# Designing a minibinder against a DUF1832 protein

The target is a DUF1832 domain-containing protein from Bacillaceae.

Target sequence: MAIGKAKLSKQGFEILNKIMAEFDLPVANQRPDTLRIAFAKGLVSEKKVDEPIALSEKSDFEFPLSVITKDDYLLYKHLIINKVGRTLEEKDIEKFILFFVEDGLQIMKSEVDQLSGMDNYLLFLVNAHSSK

Starting binder: MISKETRKKLADILKKQLKSLKYSDSQIKKAIDIVENSDDINEIMYLLIALLGIDGEEVNKALNY

Predicted complex (target, then binder):
């Protein structure tokens, strides 16, 4: 099966829209890129991940997983396998991609809620992800 | 809009950190150019999260090199 599509949870979609509004991002053209940012947040998190637990309620917002990985699918597959620590099938990789998007949205929500201004958020990001 | 002062601070930190994470000189130069010059905030945020959060040695291994 080729790289498929995923539906964002209702909670995830609500957070996505809130984050984009906070950063004054153009909604129509910036959703895929914002989802990629969320994925990266989930992937680099120190949180232990055993199973790609799905949130219970899905929104109507569907996106192709290829907007997350673009031309770097093999890289992200490798990074996901290393983070999870076991062999994964292609279907499992897709479930983890969605899981990291959802988890990343939750992380970003808590960060954005505590910070003011884009300059401060970018300085927070560079410091938070350095030396890890 | 990101200030030029912030862009310089980001670039200085990013350059040092990506070298310690063993990214190639080409990857570092591209990343610095984005931070200093891009008007795409999402591009800058992605770079700060993904490149700093991932070891360059692991990236090179995954890219068949």
């Amino acid at each position: 099966m080729a790289i498929g599509k995923a539906k964002l949870s209702k909670q995830g979609f609500e957070i996505l829209n809130k984050i984009m509004a906070e950063f004054d991002l153009p909604v129509a053209n910036q959703r895929p890129d914002t989802l990629r940012i969320a994925f990266a947040k989930g992937l680099v998190s120190e949180k232990k991940v055993d199973e790609p637990i799905a949130l219970s309620e899905k929104s109507d917002f569907e996106f192709p997983l290829s907007v997350i990985t673009k031309d770097d699918y093999l890289l992200y597959k490798h990074l996901i396998i290393n983070k999870v620590g076991r062999t994964l099938e292609e279907k499992d990789i897709e479930k983890f991609i969605l899981f990291f998007v959802e988890d990343g949205l939750q992380i970003m929500k808590s960060e954005v809620d505590q910070l003011s201004g884009m300059d401060n958020y970018l300085l927070f990001l560079v410091n938070a992800h350095s030396s890890k | 809009m990101i200030s030029k002062e912030t862009r310089k601070k980001l670039a200085d930190i990013l350059k040092k950190q990506l070298k310690s994470l063993k990214y190639s000189d080409s990857q570092i130069k591209k990343a610095i150019d984005i931070v200093e010059n891009s008007d795409d905030i999402n591009e800058i945020m992605y770079l700060l999260i993904a490149l700093l959060g991932i070891d360059g040695e692991e990236v090179n291994k995954a890219l068949n090199y």

Every structure and effect on binding here comes from computation, not experiment.

## I13L, I41M and I54M

Q: With I13L, I41M and I54M, does the starting binder become less sticky toward the target?

A: Yes, it is predicted to be less sticky. These positions, in helix 1, helix 3 and a loop, still touch target V126, M118 and L79 respectively. Binder K9, L10 and Q17 lose contacts, which may contribute. The start remains the running best.

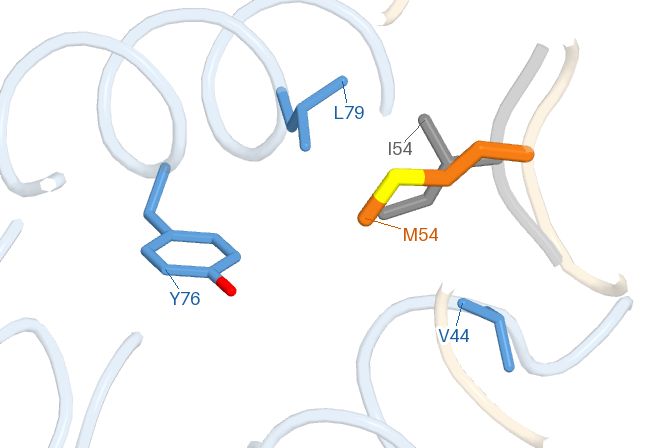
I54M beside target V44, Y76 and L79, with the old side chain gray, the new one orange and target residues blue. Throughout, dashed lines are the polar contacts of just the one model drawn; some don't hold up in repeat predictions, and the text doesn't count them.

## N42L

Q: After N42L, does the binder bind more or less avidly?

A: More avidly, the prediction suggests. In helix 3, asparagine hydrogen-bonds to target Q30 and touches D33 and I37. Leucine gives up the bond but rests against those residues and reaches target L25, so a nonpolar side chain probably suits this partly greasy patch. This variant becomes the running best.

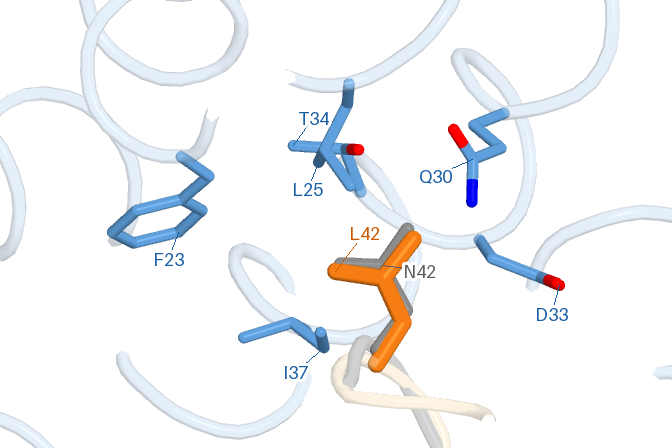
N42L among target L25, Q30, D33 and I37.

## L10W, L42F and L52D

Q: Do L10W, L42F and L52D improve, impair or maintain binding?

A: They greatly impair predicted binding. Binder W10 in helix 1 loses target L123, while F42 trades target Q30 and I37 for M118. In helix 3, D52 abandons target V126, a poor partner for a charge. Hydrogen bonds to target D119 also vanish, and the blame cannot be apportioned.

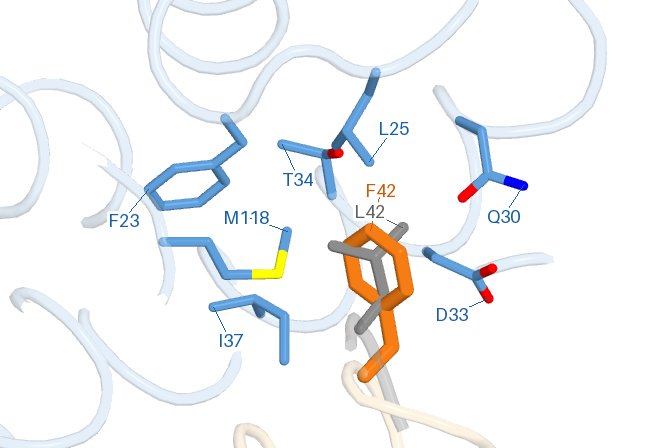
L42F near target L25, D33, I37 and M118.

## L52I

Q: Does L52I make the binder less sticky?

A: Yes, less sticky in the model. Isoleucine still meets target V126 and H129, while binder Q17 moves its hydrogen bond from the backbone of target S131 to that of V126. Branching nearer the backbone may fit less well here.

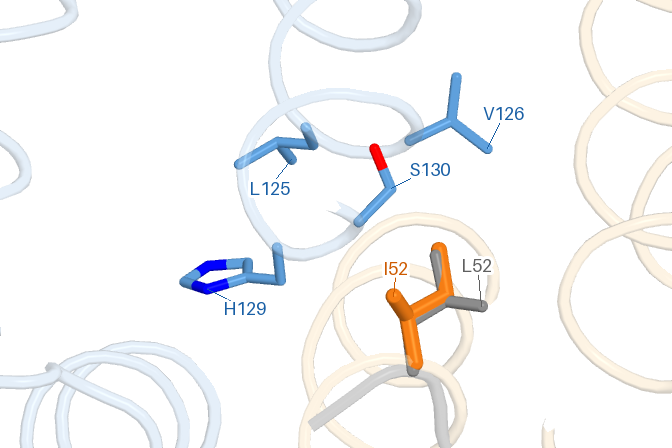
L52I beside target V126 and H129.

## E58D

Q: After E58D, is binding more or less avid?

A: Apparently neither; computed binding is about unchanged. This helix 4 glutamate only grazes target H78, L79 and N82, and the shorter aspartate makes no lasting contact, so there is probably little to lose. The running best keeps E58.

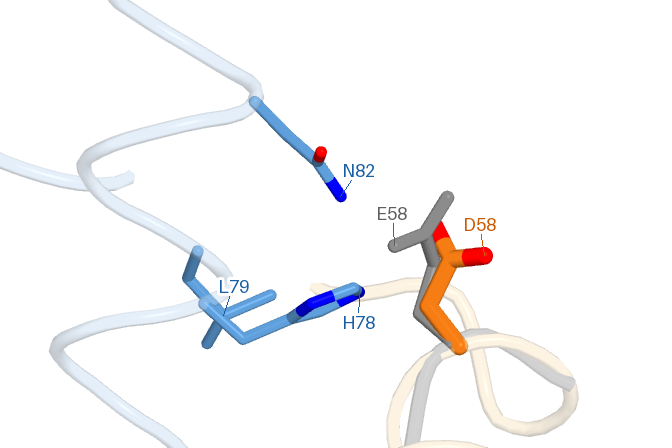
E58D near target H78, L79 and N82.

## I13A and Q17K

Q: Would you expect I13A with Q17K to improve, impair or maintain binding?

A: The pair is expected to impair it. In helix 1, A13 still touches target V126, and K17 hydrogen-bonds to target S130 instead of the S131 backbone. Alanine's smaller surface may matter, as may contacts lost by binder I41 and I49.

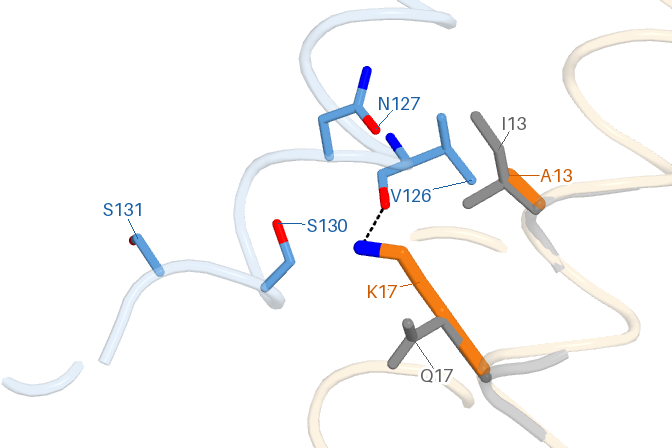
Q17K and I13A beside target V126, S130 and S131.

## T6K and L52S

Q: With T6K and L52S, does the binder become less sticky?

A: Yes, far less sticky by prediction, and it cannot be placed reliably on the target. In the running best, T6 in helix 1 hydrogen-bonds to target D119 and L52 covers target V126 and H129. Losing either role could be costly.

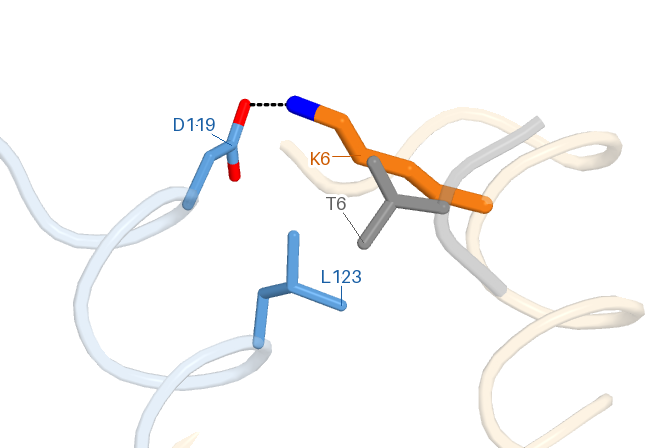
T6K with target D119 and L123.

## I44H

Q: After I44H, does the binder hold on more or less avidly?

A: Far less avidly, the model suggests, with no trustworthy bound arrangement. This helix 3 isoleucine lies against target L122, and a polar ring is probably a poor substitute beside that leucine.

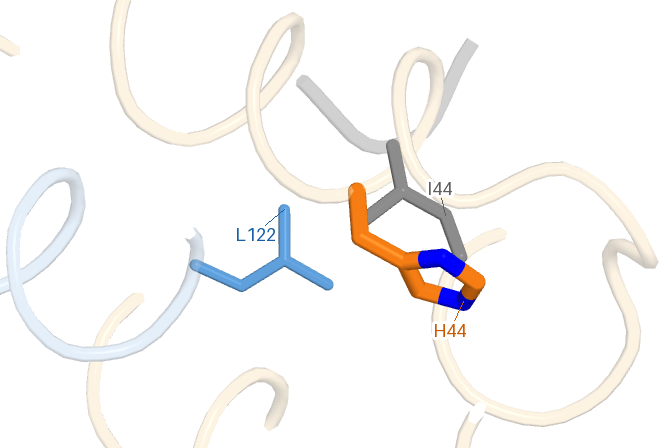
I44H, laid onto the earlier design's pose, beside target L122.

## S3D, I49E and G53M

Q: Are S3D, I49E and G53M likely to improve, impair or maintain binding?

A: They are predicted to impair it severely. Binder loop residue 3 loses its side-chain hydrogen bond to target D119 and brings a like charge close. In helix 3, E49 forms a salt bridge with target K41 but leaves L125, while M53 reaches target A40, L43, V44 and Y76. Repulsion and charge burial may outweigh the new contacts.

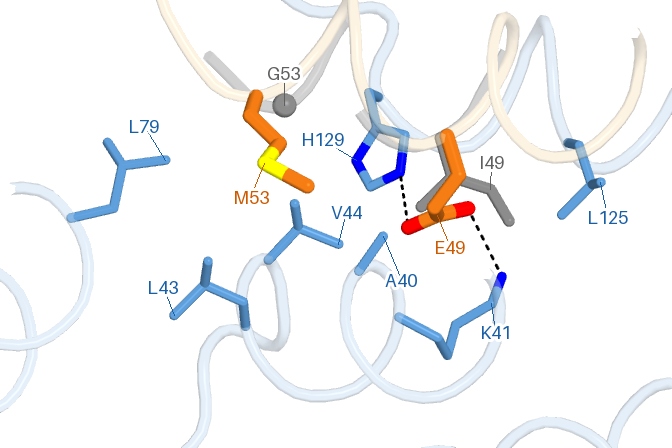
I49E and G53M among target A40, K41, V44 and H129.

## V59L

Q: Is the V59L variant less sticky?

A: No, it is modelled as about equally sticky. Either side chain at this helix 4 position merely brushes target L75, suggesting a peripheral role. The running best keeps V59.

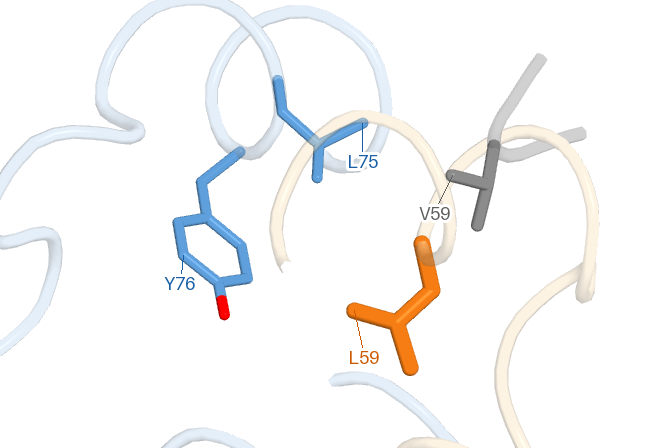
V59L near target L75 and Y76, with the old binder laid onto the new pose.

## L21M and M45F

Q: After L21M and M45F, is the target bound more or less avidly?

A: Much less avidly, by computation. Binder position 21 in helix 1 loses a faint contact with target S131. In helix 3, F45 meets the same hydrophobic target residues as methionine, including F23, I37 and Y121. The rigid ring may displace the binder, since its S3, K9 and L10 all lose contacts.

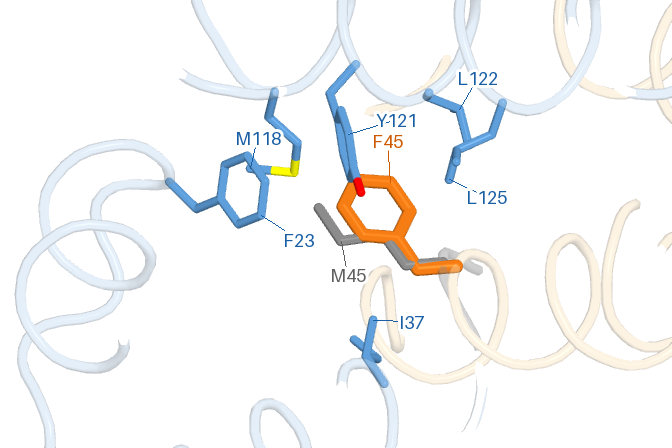
M45F among target F23, I37, M118, Y121, L122 and L125.

## L42F, M45A and I54F

Q: Do L42F, M45A and I54F improve, impair or maintain binding?

A: They impair modelled binding. Binder F42 keeps leucine's partners, A45 retains only target I37, and F54 extends beyond target L79 to L43, V44 and Y76. This variant alone cannot separate their effects.

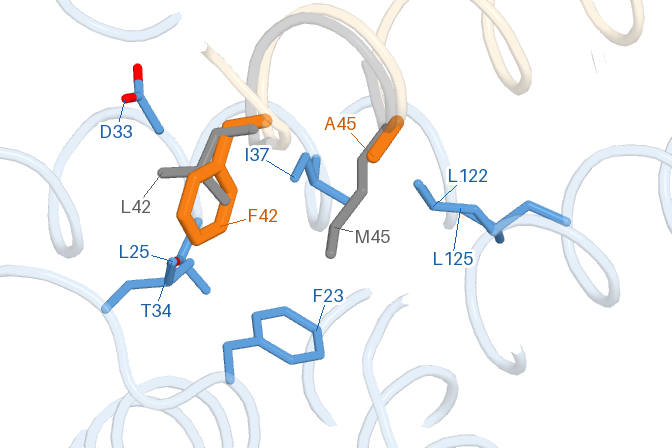
L42F and M45A near target F23, L25, D33 and I37.

## L52W

Q: Does L52W leave the binder less sticky?

A: Yes, predicted stickiness falls sharply. Tryptophan touches target H129 but loses V126, and binder Q17 leaves target S130 and S131. The ring seems too bulky for leucine's place.

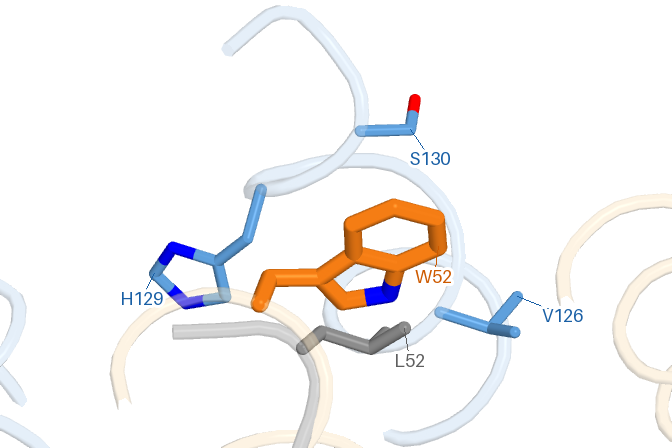
L52W beside target V126, H129 and S130.

## I41P and I54F

Q: After I41P and I54F, does the binder bind more or less avidly?

A: More avidly, according to the model. Binder P41, early in helix 3 where proline is often tolerated, keeps target M118 but loses L122. Where binder I54 reaches only target L79, F54 also covers A40, L43, V44 and Y76. Filling that hydrophobic patch plausibly helps, though neither change is isolated. Both join N42L in the running best.

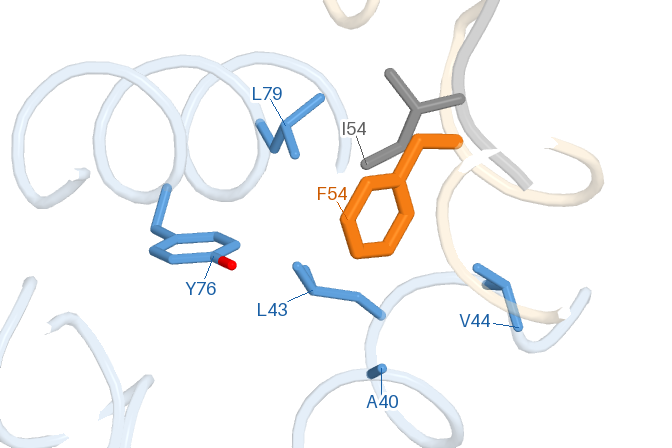
I54F among target A40, L43, V44, Y76 and L79.

## S20D, M45A and L48I

Q: Would S20D, M45A and L48I improve, impair or maintain binding?

A: They are predicted to improve it. Binder position 20 in helix 1 has no stable target contact before or after. A45 again keeps only target I37, and I48 in helix 3 trades target L122 for L125 while retaining V126. Binder I2 gains target M118 and D119, but the contacts do not clearly explain the gain. All three changes enter the running best.

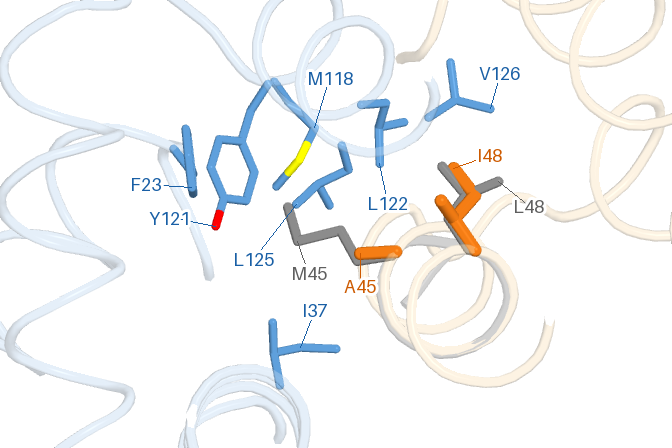
M45A and L48I near target I37, L122, L125 and V126.

## K9N, L14F and I44H

Q: With K9N, L14F and I44H, is the binder less sticky?

A: Yes, it is computed to be far less sticky, and its placement is uncertain. Beforehand, helix 1 residues K9 and L14 respectively touch target L123 and skim V126, while binder I44 meets target L122. Given its earlier effect alone, I44H may be enough to explain this.

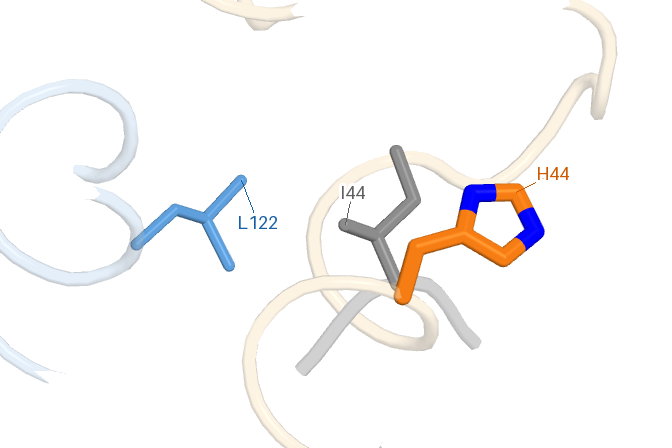
I44H and target L122, with the variant laid onto the earlier design's pose.

## F54Y

Q: After F54Y, is binding more or less avid?

A: Less avid, the prediction indicates. Tyrosine keeps target L43, V44 and L79 but loses A40 and Y76. Its hydroxyl probably suits this nonpolar patch poorly, and the running best keeps F54.

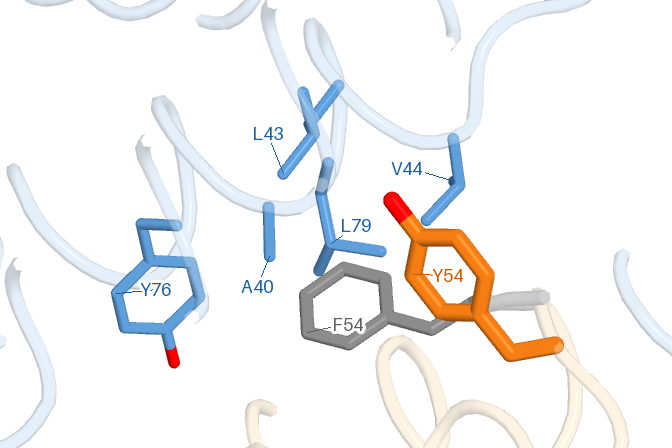
F54Y among target A40, L43, V44, Y76 and L79.

## The overall best and what this target wants

The best design carries S20D, I41P, N42L, M45A, L48I and I54F, and is predicted to bind far better than the start, with a confidently modelled interface.

Final binder: MISKETRKKLADILKKQLKDLKYSDSQIKKAIDIVENSDDPLEIAYLIIALLGFDGEEVNKALNY

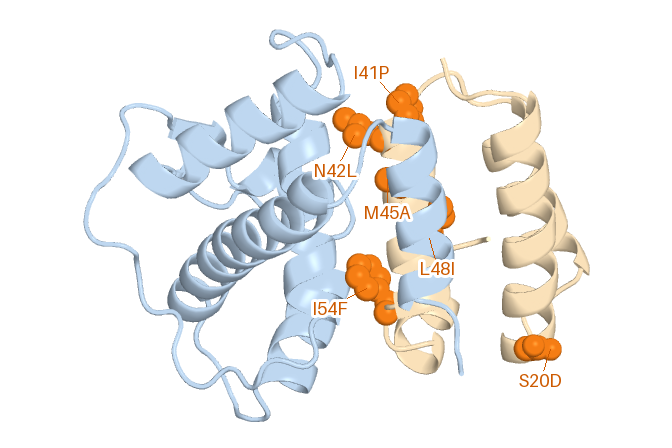
The final complex, with the target pale blue, the binder pale orange and side chains that differ from the start as orange spheres.

The predictions favor a largely hydrophobic face on binder helix 3: leucine at 42 near target L25, isoleucine at 44 against target L122, and leucine at 52 against target V126 and H129. Binder Y46 and I49 cover the region around target A40, and loop position 54 prefers phenylalanine to tyrosine. Binder P41, A45 and I48 are supported only in combination with other changes.

The favored designs also keep hydrogen bonds from binder S3 and T6 to target D119, and nonpolar contacts from binder L10 and I13 to target V126. Conservative changes at binder 58 and 59 matter little.

The predictions argue against histidine at 44 and isoleucine or tryptophan at 52. Less certainly, because the changes come in groups, they disfavor acids at 3 and 49, polar residues at 52, and phenylalanine at 42 or 45. Well-fitting nonpolar side chains appear to count for more than bulk.